Interviewer: How does a nanobody grip a surface where greasy side chains lie among charged ones that prefer to stay in water? That is the problem posed by this PqqD family protein from Bacteroidota.

The target sequence: MDTTKYFYRNVIFSKSGNQISLIDIHNPDNEKQELVQWFGIVLQLADGQHTVEELFNLLSHKYKGTPPANLKKTIHSVVDRLAEANFIMLTEDKTELPYYLSMPYEMLDIAKAKKLLKEDQDKFNKE

The starting nanobody: QLQLQESGPGLVKPSETLSLTCTVSGGSVSDFRYVWGWIRQPPGKGLEWIGHIDYSGSTDYNPSLENRVTISVDTSKNQFSLKLSSVTAADTAVYYCARRLDMFVKFPHRGQGTLVTVSS

Modelled complex:
């Protein structure tokens, strides 16, 4: 993996304490898909403003308990799997997230988020 | 379509080893995206996660059972197995095999379950 790339999330996420889940903004009453802890941590940090290497350095210094024995391997595996699932994207340059991806679902103005999401979807479909 | 089928003895004597096999069809135990697990439900109680195994053979077990549990995979038969040693009456339960994606917590797909009774 090229750890000098930036990464950004491509899905709306829900946060409840330490639990990170995927949520369908059009069907919010559906059961949320709760992510395994390391997948949730990486997705939450996928803001398009940091490289994979910067993520690893941050987690290595910030971890107060015993870090996983293979933290680097774990982070790389999680990033690869999230990217393979299209839940994050790797890019050469910093990327600014659209509003509806920029914060947890619980902090969104849902009407604004749906409007902007529809506008972006309409722009993509016209291409 | 994915199907999971539990098989094994329904009656096990105390102190012996409970042994179950899950046969997978409509999917592969070698698929790196998935984790294969065992769950049980004792009579009148909730579901209890036993453990799981991934495509590489890496296992994770419920700490309350980990000294008695072995989960293994047989890729040639497309099966995975549970061994629970030194059983007591407390191990009487319906046992389910299950599949989840590696990144998600819940096991949405389970077999029909098989009752295992521990009795002399």
């Amino acid at each position: 993996m090229d750890t000098t790339k930036y990464f950004y999330r491509n899905v709306i996420f829900s946060k409840s304490g330490n639990q990170i889940s995927l949520i369908d903004i059009h069907n919010p009453d559906n059961e949320k898909q709760e992510l395994v802890q390391w997948f949730g941590i990486v997705l939450q940090l996928a803001d398009g403003q940091h490289t994979v290497e910067e993520l690893f350095n941050l987690l290595s210094h910030k971890y107060k308990g015993t870090p996983p024995a293979n933290l680097k391997k774990t982070i790389h595996s999680v990033v690869d799997r999230l990217a393979e699932a299209n839940f994050i994207m790797l890019t050469e340059d910093k990327t600014e997230l659209p509003y509806y991806l920029s914060m947890p679902y619980e902090m969104l103005d849902i009407a604004k988020a749906k409007k902007l999401l529809k506008e972006d979807q309409d722009k993509f479909n016209k291409e | 379509q994915l199907q999971l089928q539990e098989s094994g003895p329904g009656l096990v004597k105390p102190s012996e080893t409970l042994s179950l096999t899950c046969t997978v069809s409509g999917g592969s135990v070698s698929d790196f995206r998935y984790v294969w697990g065992w769950i049980r439900q004792p009579p009148g109680k909730g579901l209890e996660w036993i453990g799981h195994i991934d495509y590489s053979g890496s296992t994770d077990y419920n700490p309350s059972l980990e000294n008695r549990v072995t989960i293994s995979v047989d890729t040639s038969k497309n099966q995975f197995s549970l061994k629970l040693s030194s059983v007591t009456a407390a191990d009487t339960a319906v046992y389910y095999c299950a599949r989840r994606l590696d990144m998600f917590v819940k096991f949405p797909h389970r077999g029909q379950g098989t009752l295992v009774t521990v009795s002399s």

Designer: All structures and binding effects here are computed predictions, not measurements. Numbering is sequential along each chain, not antibody numbering. Each candidate is compared with its parent, the best design so far.

Interviewer: In the binder's CDR3 loop, Met103 touches target Leu35, Phe39, Arg81 and Phe87, and Val105 touches target Glu34 and Val36. Does binding survive Met103Asp with Val105Ile?

Designer: No, predicted binding weakens sharply, and no reliable pose emerges. Burying a charge is probably costly, but the two changes aren't separated.

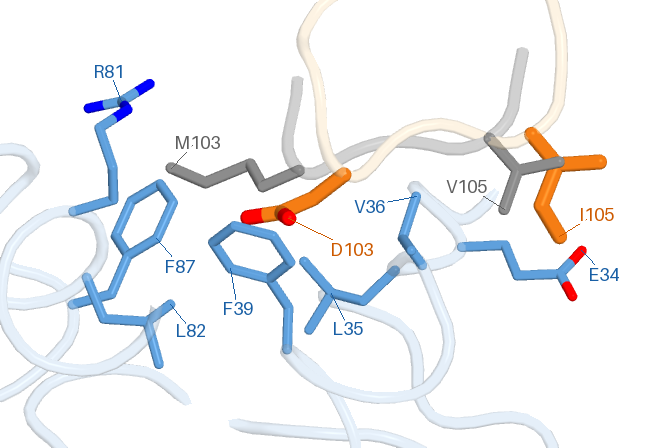
Met103Asp and Val105Ile overlaid on the parent's pose, old side chains gray and new orange, with target residues including Val36 and Phe39 blue. Throughout, dashed lines are the polar contacts of just the one model drawn; the text follows the consensus of the predictions, so the two can differ.

Interviewer: Binder Phe104 rests against target Leu22, Gln33, Leu35 and Phe87. What happens with Phe104Val?

Designer: Modelled binding gets much weaker, with no dependable contacts. Valine probably cannot fill the ring's space.

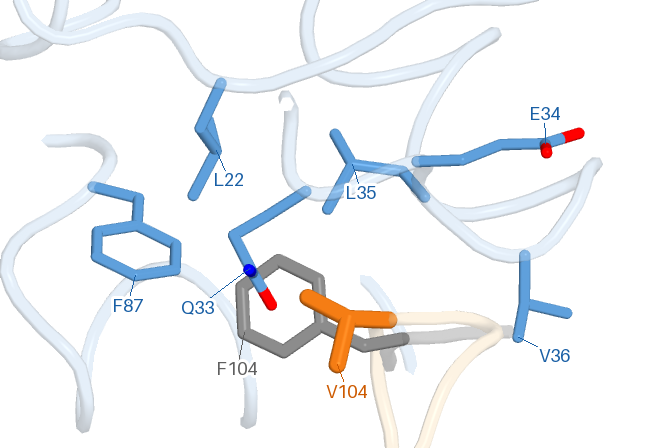
Phe104Val beside target Leu22, Leu35 and Phe87.

Interviewer: Binder Asp102 forms a salt bridge with target Arg81. Is Asp102Ala bad news, paired with Phe104Ala at that ring?

Designer: Yes, predicted binding suffers badly, and the pose is uncertain. Losing either the charge pair or the ring could explain it.

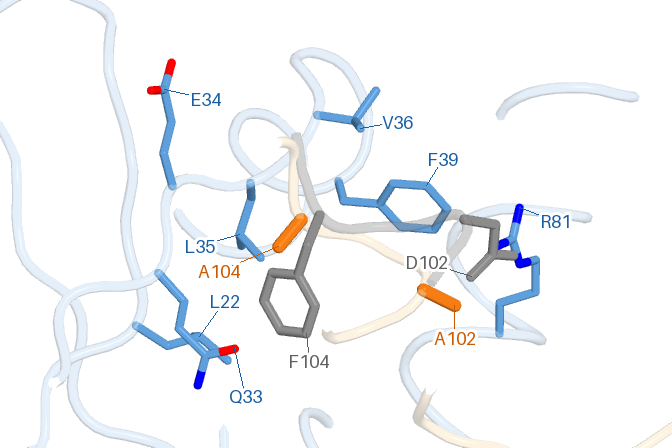
Asp102Ala and Phe104Ala beside target Leu22, Leu35 and Arg81.

Interviewer: Binder Lys106 lies against target Glu31 in a salt bridge. Explain what Lys106Tyr does.

Designer: It greatly impairs computed binding, leaving no convincing pose. The likely reason is that neutral tyrosine cannot replace the charge pairing.

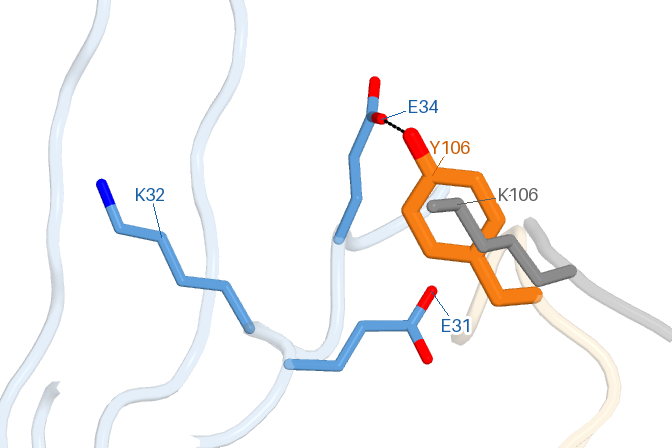
Lys106Tyr beside target Glu31, Lys32 and Glu34.

Interviewer: Binder Met103 sits against target Phe39, Phe87 and Arg81. Does binding survive Met103Lys intact?

Designer: No, it is predicted to weaken greatly. The new contacts are unclear, but a positive charge probably fits poorly among nonpolar rings and beside an arginine.

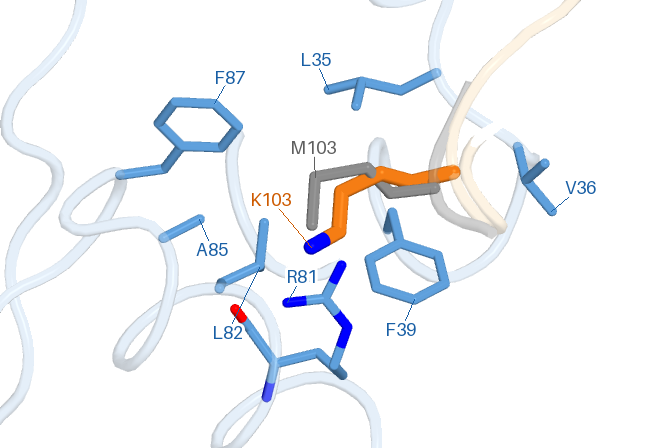
Met103Lys overlaid on the parent's pose, near target Phe39, Arg81 and Phe87.

Interviewer: Binder Val105 touches target Glu34 and Val36, with a backbone hydrogen bond to Glu34. What if we go with Val105Ser?

Designer: Expected binding gets far weaker, without a trustworthy pose. Serine offers the same backbone, so I suspect the loss of nonpolar side-chain surface.

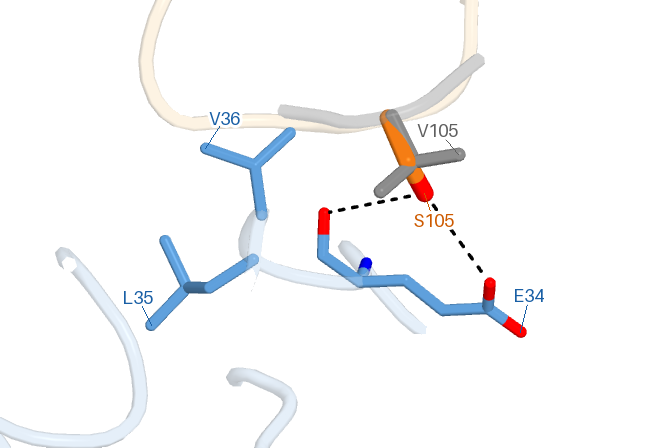
Val105Ser beside target Glu34, Leu35 and Val36.

Interviewer: Is Met103Asn bad news, where methionine meets target Leu35 and the two phenylalanines?

Designer: Yes, modelled binding suffers heavily, and the binder's placement is unresolved. Asparagine is neutral, but probably too short and polar for this pocket.

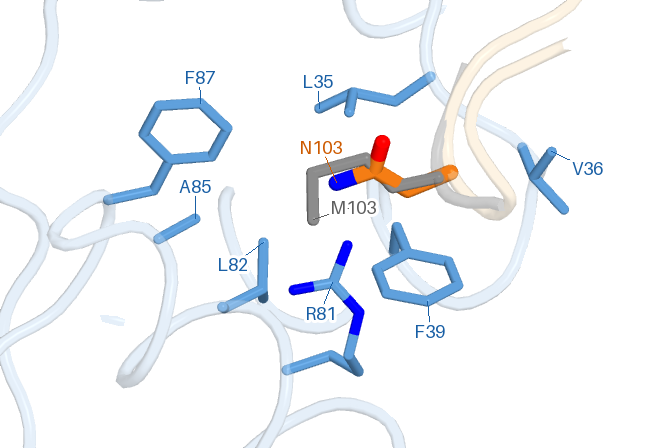
Met103Asn overlaid on the parent's pose, near target Leu35, Phe39 and Phe87.

Interviewer: Binder Met103 and Val105 bond backbone to backbone with target Val36 and Glu34, respectively. Explain what Met103Asn with Val105His does.

Designer: The pair severely impairs predicted binding and yields no firm pose. Met103Asn does that alone, so histidine's effect is unknown.

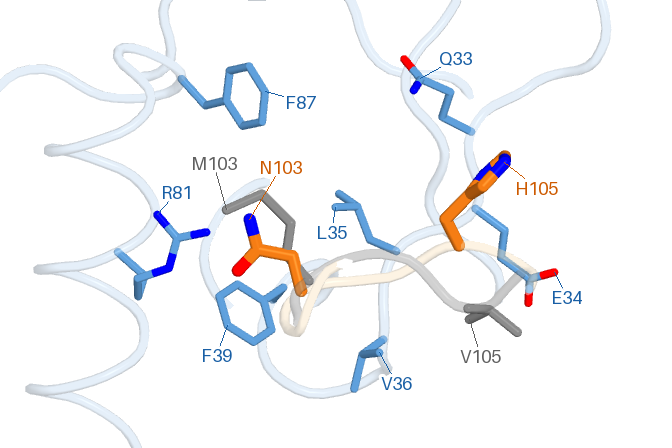
Met103Asn and Val105His overlaid on the parent's pose, near target Glu34, Val36 and Phe39.

Interviewer: Does binding survive Phe104Ser, replacing the ring against target Leu22, Leu35 and Phe87?

Designer: No, computed binding drops steeply, with no reliable contacts. A small polar side chain presumably leaves that greasy patch uncovered.

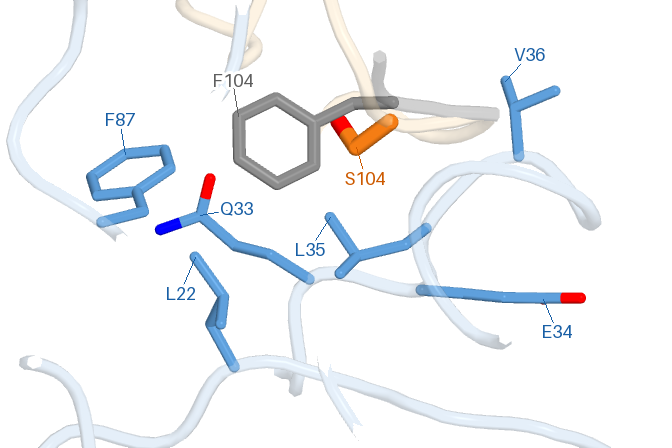
Phe104Ser beside target Leu22, Leu35 and Phe87.

Interviewer: What happens with Met103Leu, at the methionine touching target Phe39 and Phe87?

Designer: Predicted binding gets weaker, though less drastically than with lysine or asparagine. The pose is doubtful; leucine keeps the nonpolar character, but its branched shape may fit less well.

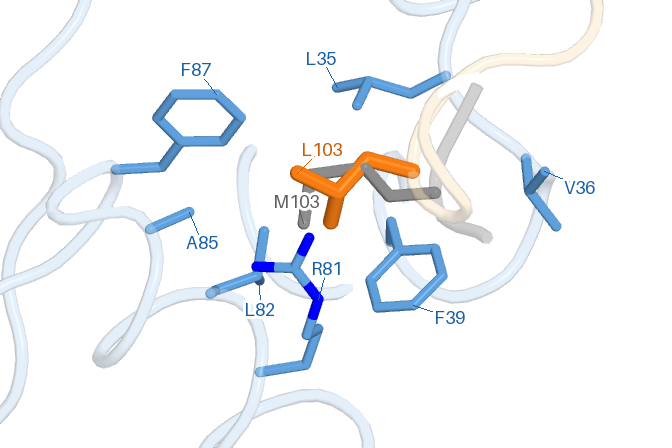
Met103Leu beside target Phe39, Arg81 and Phe87.

Interviewer: In CDR1, binder Arg33 leans on target Arg81. Frankly, is Arg33Leu bad news?

Designer: Yes, expected binding suffers greatly, and no clear pose remains. Arginines can stack their flat ends despite like charges, which may be what leucine lacks.

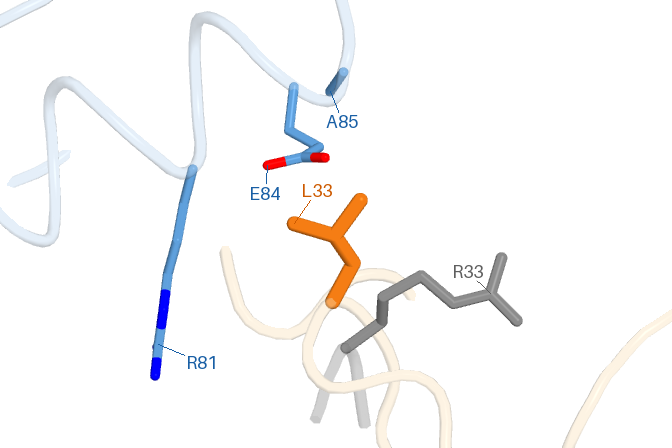
Arg33Leu beside target Arg81, Glu84 and Ala85.

Interviewer: Explain what Met103Ile does, where methionine reaches target Leu35, Phe39 and Phe87.

Designer: It strongly impairs modelled binding, leaving the contacts uncertain. Greasiness alone seems insufficient, and branching next to the backbone may be especially awkward.

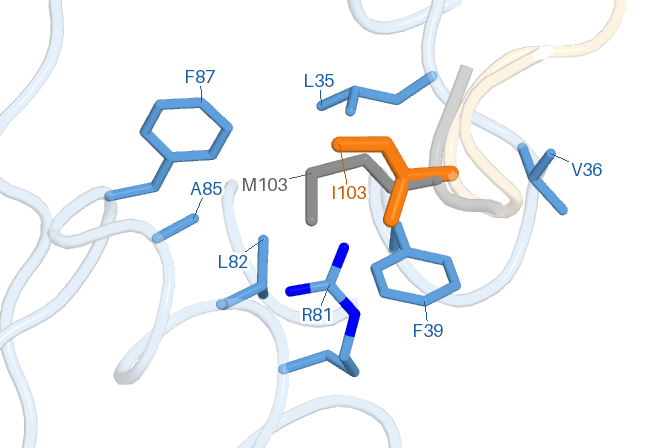
Met103Ile overlaid on the parent's pose, near target Leu35, Phe39 and Phe87.

Interviewer: Binder Asp102 pairs with target Arg81, and binder Val105 touches target Glu34 and Val36. Does binding survive Asp102Gly with Val105Phe?

Designer: No, predicted binding weakens markedly, without a credible pose. The lost charge, a looser loop or the bulky ring could each be responsible.

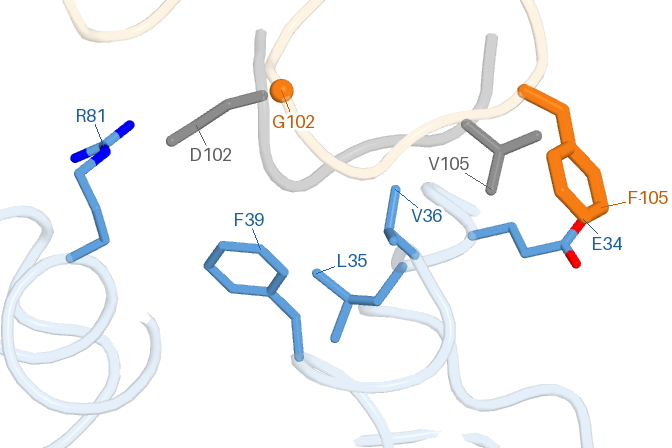
Asp102Gly and Val105Phe overlaid on the parent's pose, near target Glu34, Val36 and Arg81.

Interviewer: Binder Phe32, in CDR1, touches target Arg81. What happens with Phe32Tyr plus Val105Lys, at the valine beside target Glu34 and Val36?

Designer: Predicted binding improves, and this candidate becomes the parent. Tyr32 keeps the Arg81 contact, and touches and hydrogen-bonds to target Glu84. Lys105 keeps valine's contacts, touches target Leu35 and hydrogen-bonds to target Gln19. Its carbon chain plausibly stands in for valine while its tip reaches farther, but neither change can take sole credit.

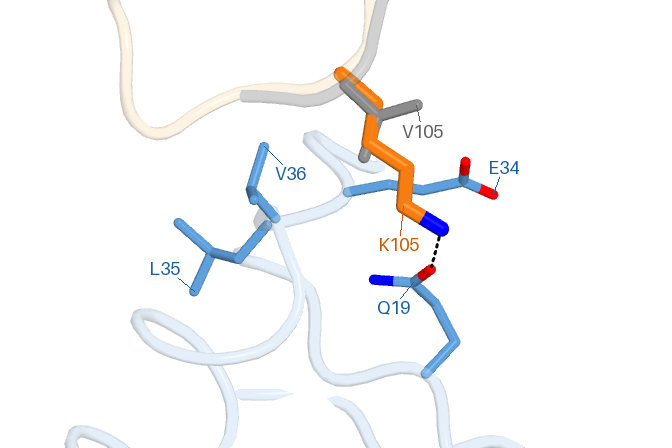
Val105Lys beside target Gln19, Glu34, Leu35 and Val36.

Interviewer: In this parent, Met103 also touches target Ala85, and Phe104 still meets target Leu22 and Phe87. Is Met103Gly with Phe104Leu bad news?

Designer: Yes, computed binding suffers severely, with no settled pose. Shrinking both side chains probably hollows out the nonpolar core of the interface.

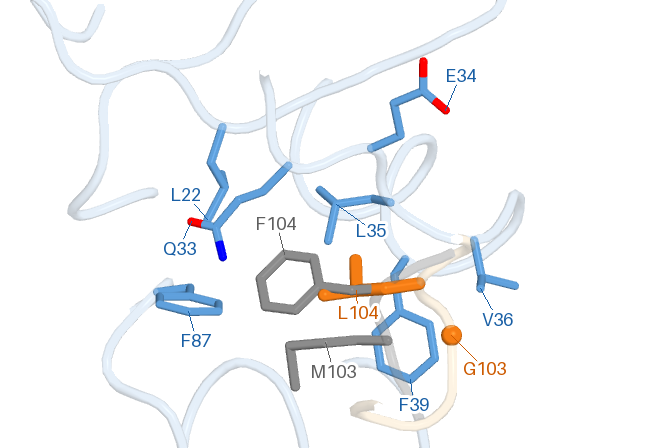
Met103Gly and Phe104Leu overlaid on the parent's pose, near target Leu22, Phe39 and Phe87.

Interviewer: Binder Leu101, in CDR3, only grazes target Arg81. Explain what Leu101Ser does.

Designer: It greatly enhances predicted binding and is carried into the new parent. Serine also just brushes Arg81, and binder Met103 loses its contact with target Leu35, so the contacts don't explain the gain.

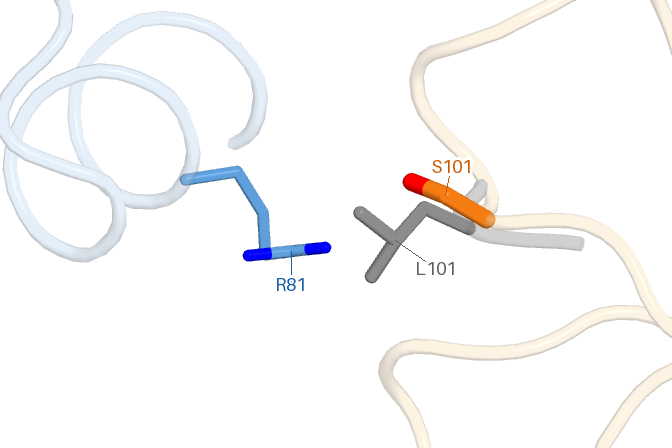
Leu101Ser beside target Arg81.

Interviewer: Binder Ser101 skims target Arg81, while binder Phe104 covers target Leu22, Gln33, Leu35 and Phe87. Does binding survive Ser101Thr with Phe104Trp?

Designer: No, modelled binding falls far below the parent's, with no dependable pose. Tryptophan may be too large, though threonine could contribute.

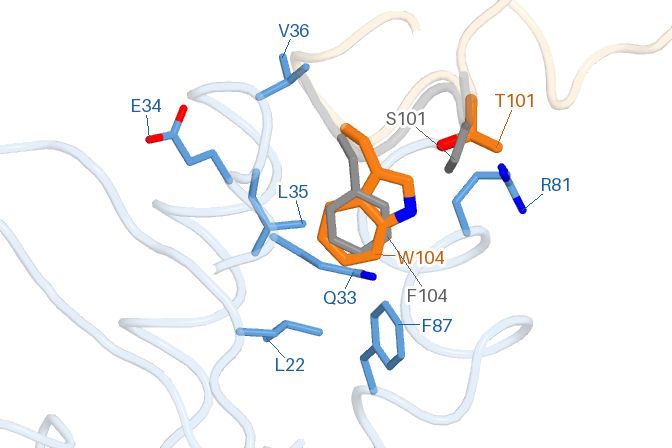
Ser101Thr and Phe104Trp beside target Leu22, Arg81 and Phe87.

Interviewer: Which candidate comes out best overall?

Designer: The one carrying Phe32Tyr, Leu101Ser and Val105Lys. Its predicted binding is far better than the start's, and its modelled interface is moderately confident.

Its sequence: QLQLQESGPGLVKPSETLSLTCTVSGGSVSDYRYVWGWIRQPPGKGLEWIGHIDYSGSTDYNPSLENRVTISVDTSKNQFSLKLSSVTAADTAVYYCARRSDMFKKFPHRGQGTLVTVSS

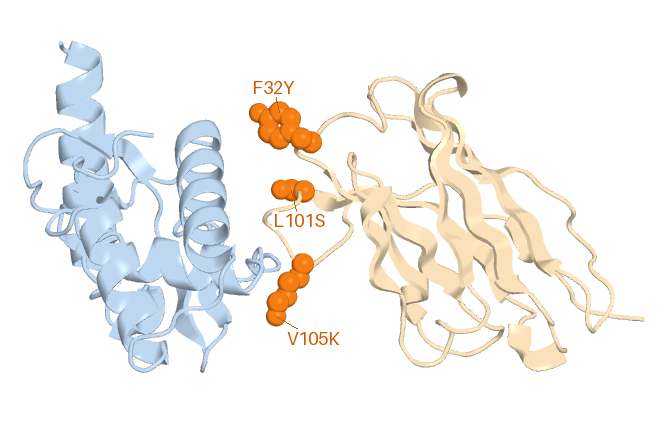
The final complex, target pale blue and binder pale orange, with binder Tyr32, Ser101 and Lys105 as orange spheres.

Interviewer: What does this target want from a binder?

Designer: The predictions favor a nonpolar center in CDR3: unbranched Met103 against target Phe39, Arg81, Ala85 and Phe87, and aromatic Phe104 against target Leu22, Gln33, Leu35 and Phe87. Backbone hydrogen bonds tie that loop to target Glu34 and Val36.

Around it, they favor complementary charges, with binder Lys106 meeting target Glu31 and binder Asp102 meeting target Arg81, though Asp102 is never changed alone. Binder Arg33 also rests on that arginine. Binder Tyr32 and Lys105 are favored as a pair, hydrogen-bonding to target Glu84 and Gln19, and serine is preferred over leucine at binder position 101 for unclear reasons.

On the binder, the predictions argue against charged, polar or branched replacements at 103, smaller side chains at 104, serine at 105, leucine at 33 and tyrosine at 106.